Designing a nanobody against a Micrococcaceae tail assembly chaperone

This site on a tail assembly chaperone from Micrococcaceae posed a problem of mixed chemistry. Its largely helical surface set methionines, isoleucines and phenylalanines among many glutamates, so a binder had to cover oily patches while accommodating charge beside them. All structures and binding effects described here were computed, and none was measured in a laboratory.

Target sequence: MPVSKSRKGGRSTKKQYSFVKFEFEGFNDPFELPSFEQMPIGIIEAMEKGNISKIVGWLDSAGVDKSTLDDFRELSQEEVMPFTEAWGNGQPVGLGNSES

Starting nanobody: QVQLVESGGGSVQAGGSLRLSCAASGSISNIFFVGWYRQAPGKQRELVAAIIGPDRIVYADFVKGRFTISRDNAKNTVYLQMNSLKPEDTAVYYCKAVEFDLSSGSTAYEYWGQGTQVTVSS

Numbering runs sequentially along each chain, without an antibody scheme. Each round altered the incumbent, the best design so far, and was compared with it.

Round 1 changed F to V at position 100 and S to V at position 106, both in CDR3, and predicted affinity fell. Binder F100 had rested on target M47, G50, I52 and I55, and binder S106 on target I52. The variant had no reliable pose. Valine may have been too short at 100 or too bulky at 106, and the starting design stayed.

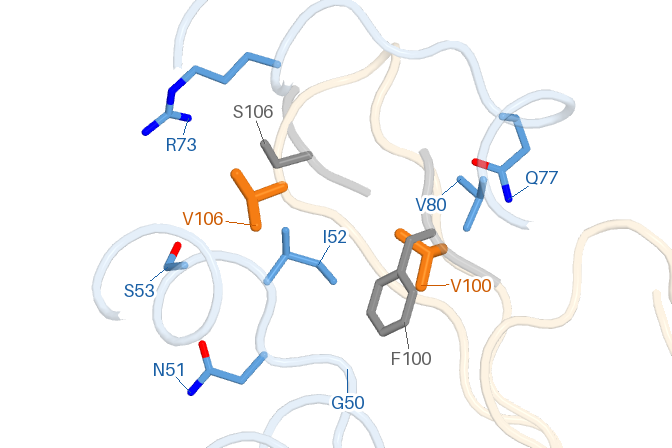
F to V at 100 and S to V at 106 near target G50, I52 and V80, with old side chains gray, new ones orange and target residues blue. Only one of the repeated predictions is pictured each time, with dashes for its possible hydrogen bonds; the description keeps to bonds found in a majority of the models.

Round 2 changed L to F at position 102 in CDR3, which left predicted affinity about level. The ring kept leucine's contacts with target I52, F72, R73 and L75, along with the backbone hydrogen bond to L75, and also reached V80. The pocket apparently accepted either hydrophobic side chain, but the change was not kept.

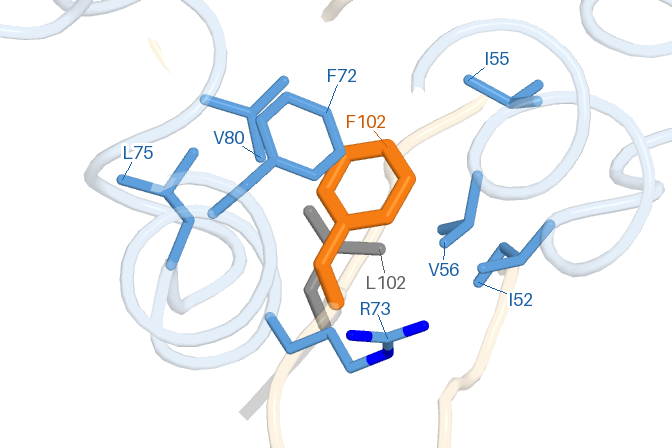
L to F at 102 among target I52, F72, L75 and V80.

Round 3 paired L to F at position 102 with E to F at position 110, and the calculation favored the pair. Binder F102 sat as in round 2. In CDR3, E110 had only grazed target E48, whereas F110 lay against target K49 and G50. Since F102 alone had made little difference, the gain probably came from position 110, which lost a negative charge near a glutamate and gained packing. Both changes entered the incumbent.

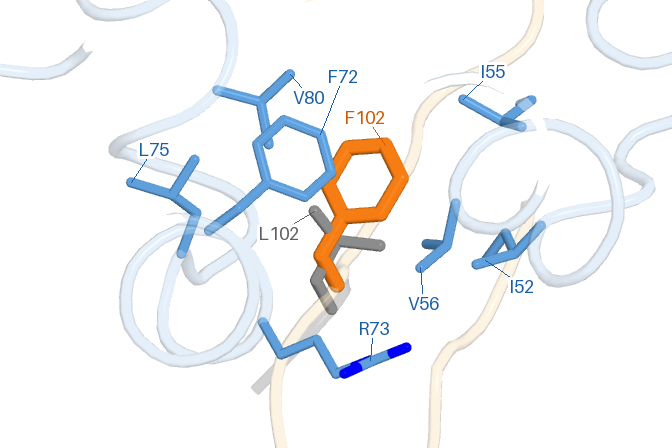
L to F at 102 beside target I52, I55, F72 and V80.

Round 4 changed F to N at position 32 in CDR1, giving a much poorer predicted binder with no dependable pose. The ring had covered target F36, M47, V80 and T84. A small polar amide presumably suited this largely oily patch badly, and it was dropped.

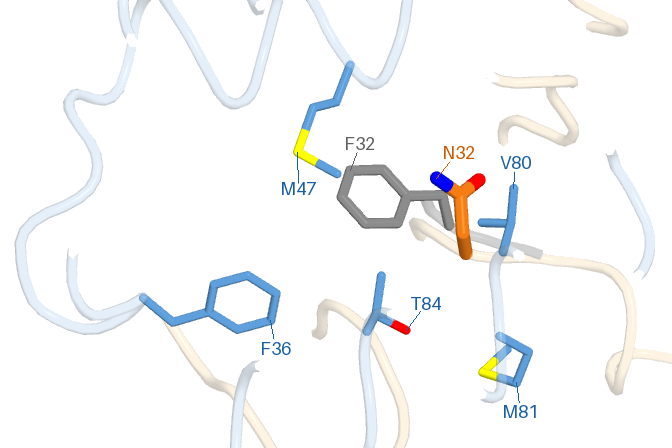
F to N at 32, facing target F36, M47, V80 and T84.

Round 5 made P to L at position 54 and R to K at position 56, both in CDR2. The calculation strongly disfavored them and could not place the variant with confidence. Binder P54 had touched target F36, T84 and E85, while binder R56 hydrogen-bonded to the backbone of target F36 and M39. The loss of proline's rigidity or of arginine's forked donor group could have been responsible, and neither change was kept.

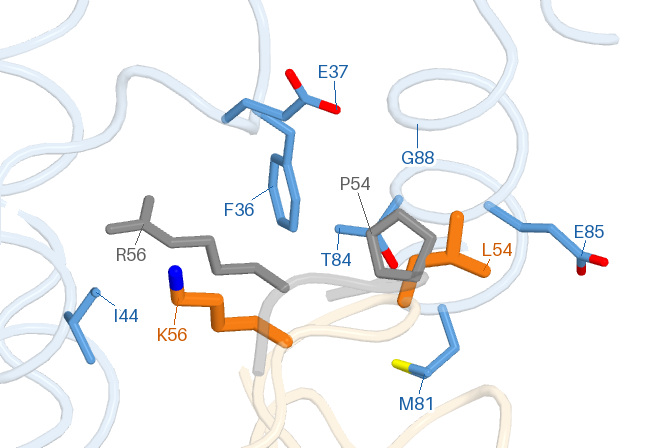
P to L at 54 and R to K at 56 near target F36, E37, T84 and E85.

Round 6 changed R to S at position 56 alone. Predicted affinity fell steeply, no pose was secure, and arginine stayed. Serine was probably too short to reach the target backbone or lie against target F36. Lysine in round 5 had offered length and charge, so the guanidinium group itself may have mattered, although that test was not isolated.

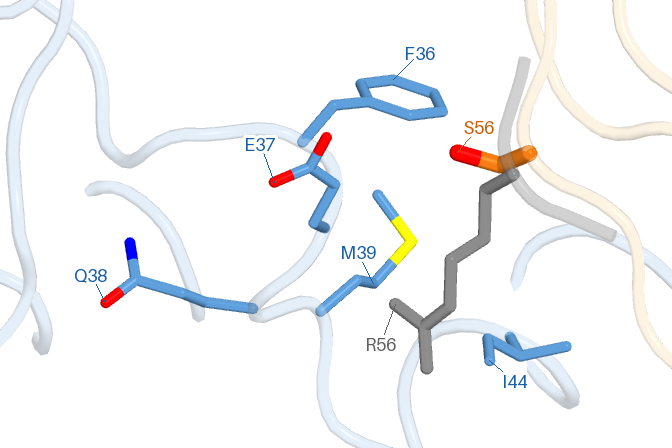
R to S at 56 beside target F36, E37 and M39.

Round 7 combined S to A at position 29 in CDR1 with D to G at position 101 in CDR3. The result was a far poorer predicted binder, with an uncertain pose, and was discarded. Binder S29 had scarcely met target M81, but binder D101 had packed against target S76 and Q77. Glycine would remove that contact and loosen the loop, making it the likelier, though unproven, cause.

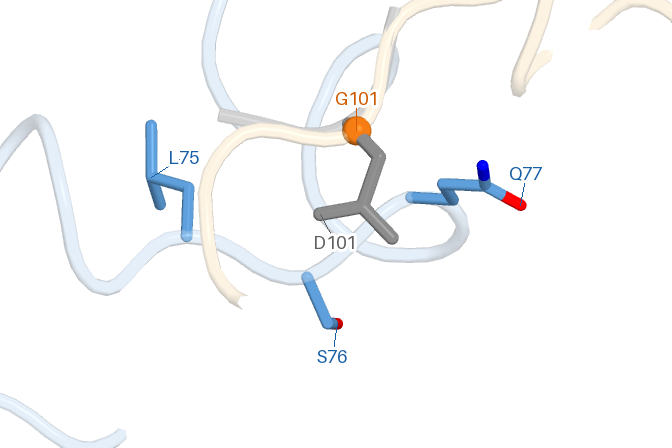
D to G at 101 next to target L75, S76 and Q77.

Round 8 changed F to L at position 32, and predicted affinity rose. Leucine held on to target M47, V80 and T84 while giving up F36. Read with round 4, this suggested that the position needed a hydrophobic side chain but not a ring, though the contacts did not explain the gain. L32 joined the incumbent.

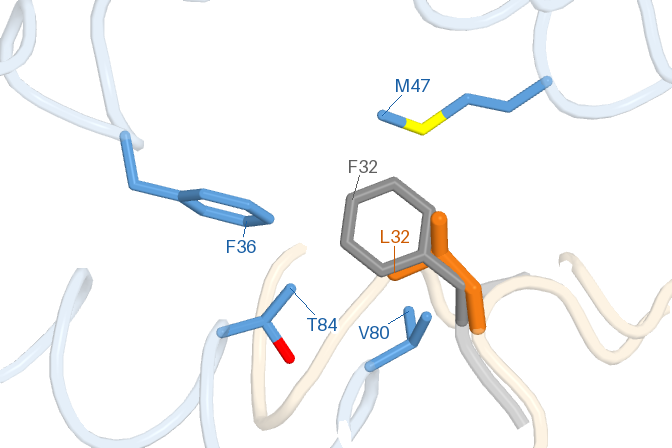
F to L at 32 against target F36, M47, V80 and T84.

In round 9, S to K at position 103 in CDR3 was neither favored nor disfavored by the calculation. Lysine kept the contact with target E74 and the backbone hydrogen bond to L75, and added contact with S76. It lost the backbone bond to target R73 and formed no salt bridge. Gains and losses seemed to cancel, so serine remained.

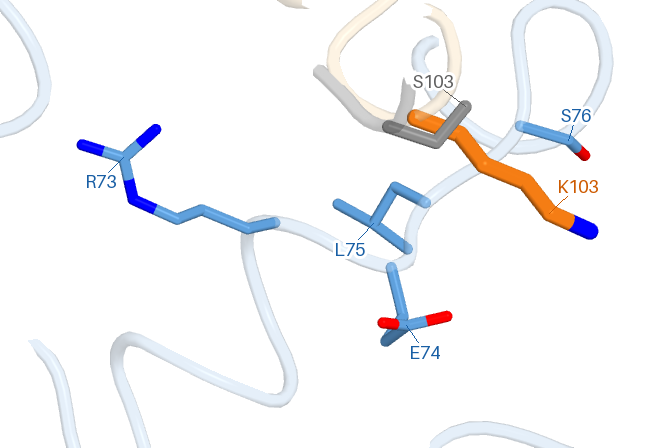
S to K at 103 alongside target R73, E74, L75 and S76.

Round 10 made E to G at position 99 and F to V at position 100. Predicted affinity fell sharply, and the variant, lacking a trustworthy pose, was set aside. The changes removed both binder E99's hydrogen bond to target Q77 and the ring lying on target M47 and I52. V100 had now appeared in two disfavored variants, but never alone.

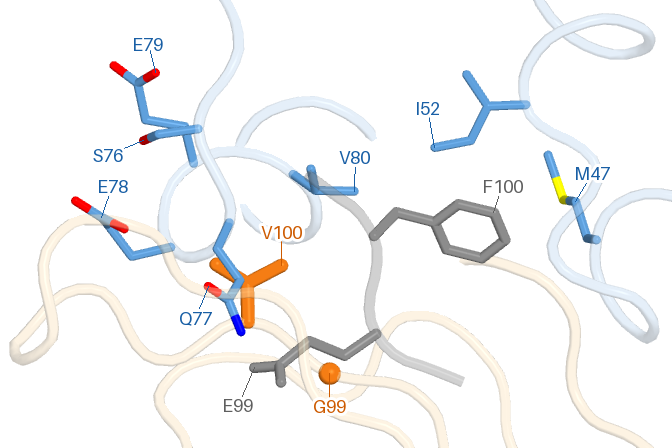
E to G at 99 and F to V at 100, laid onto the earlier pose near target M47, I52 and Q77.

Round 11 changed F to Y at position 102, which the calculation heavily disfavored. Phenylalanine had nestled among target I52, F72, L75 and V80, whereas the tyrosine variant had no convincing pose. The added hydroxyl probably lacked room or a polar partner in that pocket, and F102 was retained.

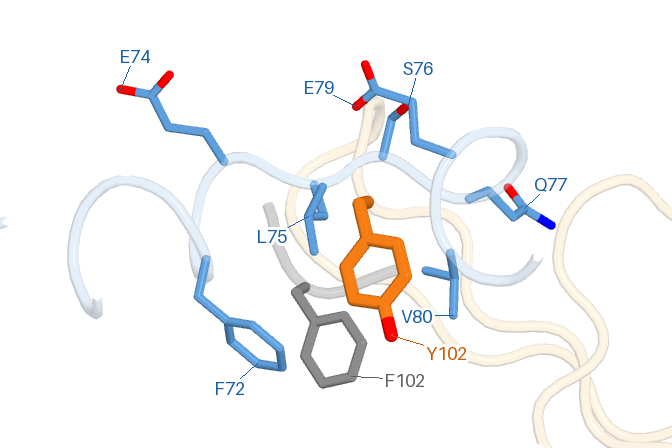
F to Y at 102, laid onto the earlier pose beside target F72, L75 and V80.

Round 12 changed F to L at position 100 and Y to W at position 109, both in CDR3, and produced a better predicted binder. L100 kept only target M47 from the ring's former contacts, and W109 rested on target Q77 as tyrosine had. Around target E48, binder K96 gained a salt bridge and V98 gained packing, while binder D101 hydrogen-bonded to the backbone of target Q77. Binder L32 lost target T84, and binder P54 lost target F36. The loop may have settled more comfortably, but neither change could be credited alone. Both went forward.

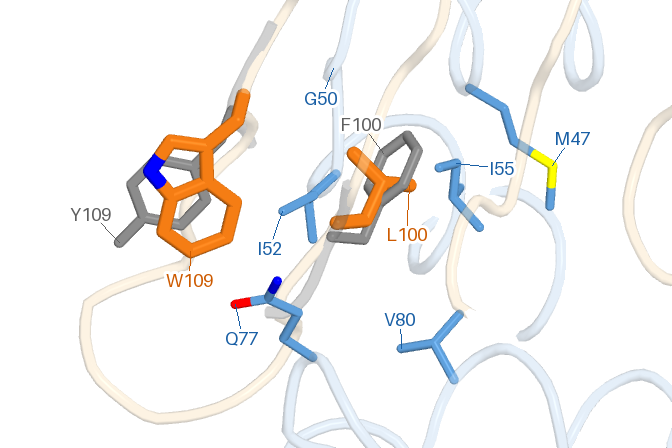
F to L at 100 and Y to W at 109 near target M47, I52 and Q77.

Round 13 combined G to H at position 53 in CDR2 with F to L at position 102. This was a much poorer predicted binder, with no settled pose, and the incumbent stood. Binder F102 had filled its pocket, now including target I55, and binder G53 had just brushed target F36, M81 and T84. Leucine at 102 had been acceptable earlier, so crowding by histidine was the more plausible explanation.

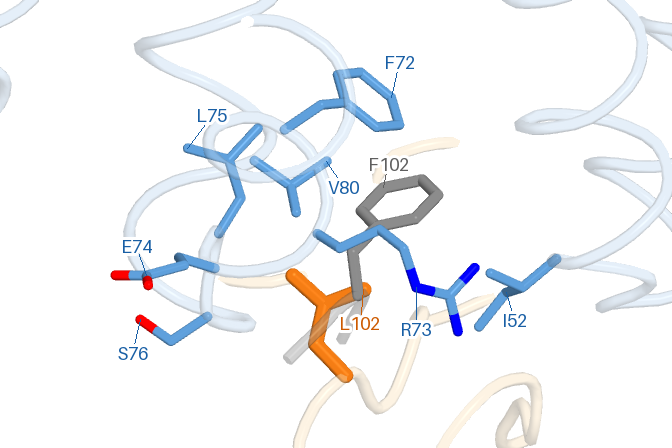
F to L at 102, laid onto the earlier pose among target I52, F72, L75 and V80.

Round 14 changed I to F at position 31 in CDR1, and predicted affinity rose. Both side chains made only marginal contact with target M81. However, neighboring binder L32 now packed against M81, while binder L100 lost target M47. The benefit may have come indirectly through loop shape, and F31 was adopted.

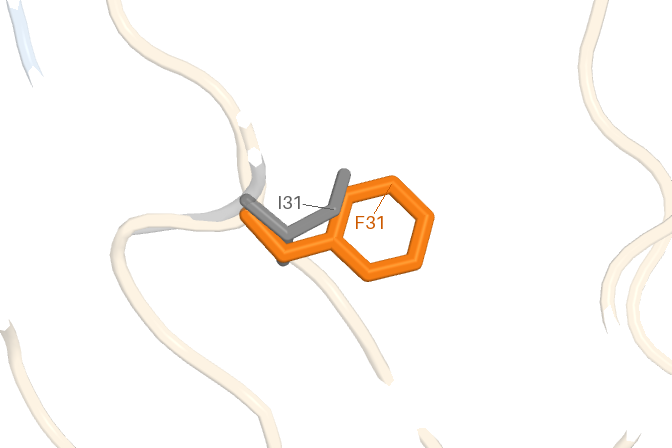
I to F at 31, with no target residue close enough to be drawn.

Round 15 made D to N at position 55 in CDR2 and S to G at position 106, which together were favored by the calculation. Binder D55 had had no steady contact, and N55 only skimmed target E37. Glycine largely gave up serine's contact with target I52. Less negative charge near a glutamate or an easier CDR3 turn might have helped, as the contacts themselves offered little explanation. The incumbent took both changes.

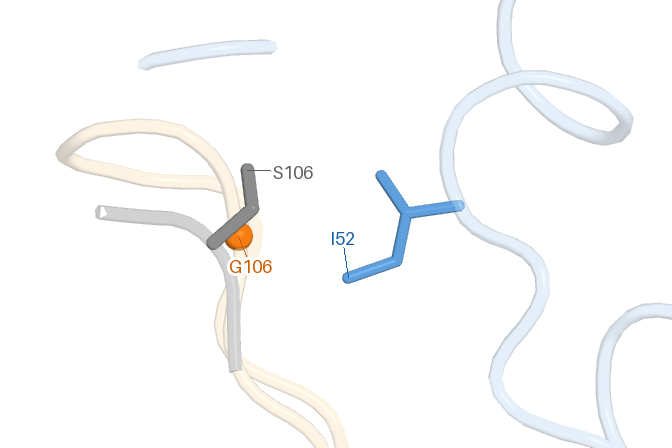
S to G at 106 beside target I52.

Round 16 changed F to K at position 33 in CDR1 and D to Q at position 101. Predicted affinity fell a long way, the pose became unreliable, and both were rejected. Binder F33 had lain against target E48, and binder D101 had fitted against target S76 and Q77. Lysine's complementary charge did not rescue the pair, which may have lost the ring's flat surface or aspartate's short-range fit.

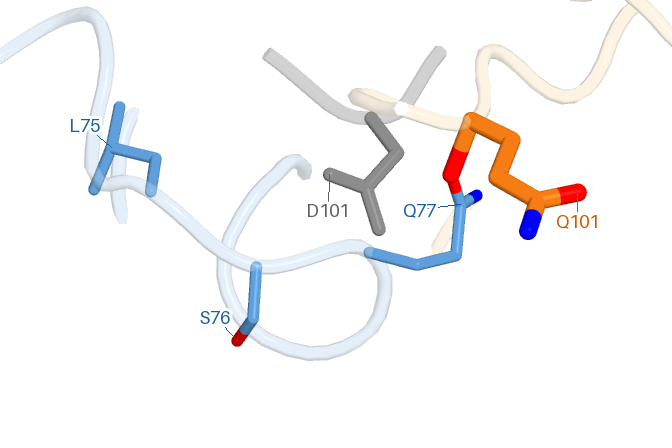
D to Q at 101 near target L75, S76 and Q77.

Round 17 brought V to Y at position 98 and S to H at position 103, both in CDR3. The calculation strongly disfavored them and found no firm pose, so the incumbent was unchanged. Binder V98 had packed against target E48, and binder S103 had made backbone bonds to target R73 and L75. Since position 103 had tolerated lysine, crowding by tyrosine seemed more likely, though histidine was not cleared.

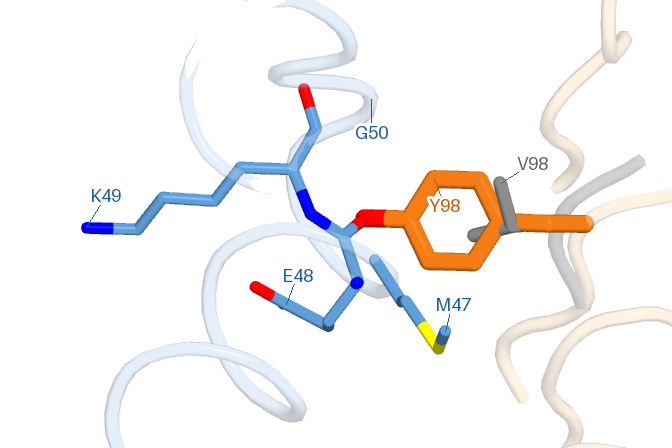
V to Y at 98, laid onto the earlier pose by target M47, E48, K49 and G50.

The best design came from round 15. It carried F31, L32, N55, L100, F102, G106, W109 and F110, had a confidently modelled interface, and was a far better predicted binder than the start.

Final nanobody: QVQLVESGGGSVQAGGSLRLSCAASGSISNFLFVGWYRQAPGKQRELVAAIIGPNRIVYADFVKGRFTISRDNAKNTVYLQMNSLKPEDTAVYYCKAVELDFSSGGTAWFYWGQGTQVTVSS

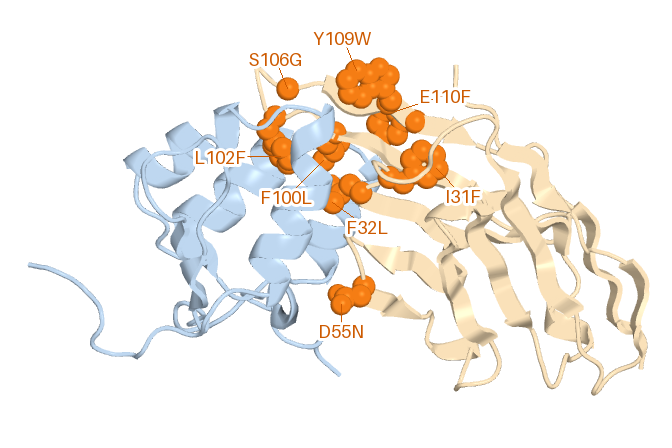
The whole final complex, with the target pale blue, the binder pale orange and side chains that differ from the start as orange spheres.

The predictions favored hydrophobic side chains of the right size on this target's oily patches. That meant leucine at binder position 32 against target M47, V80 and M81, and phenylalanine or leucine at 102 in the pocket by target I52, F72 and L75. Phenylalanine was favored at 110 over target K49 and G50, and at 31 on the rim, while L100 and W109 were favored as a pair. The polar anchors of the best model were binder R56 on the backbone of target F36, E37 and M39, binder Y37 and K96 on target E48, binder E99 and D101 on target Q77, and the backbone of binder 102 and 103 along target R73 and L75.

The predictions argued against asparagine at 32, serine at 56 and tyrosine at 102. On evidence from paired changes only, they also counselled caution with bulk at 53 and 98, valine at 100, and replacing binder F33, P54, E99 or D101. Both favored variants that removed an acidic side chain did so close to a target glutamate, which suggested keeping spare negative charge away from target E37 and E48.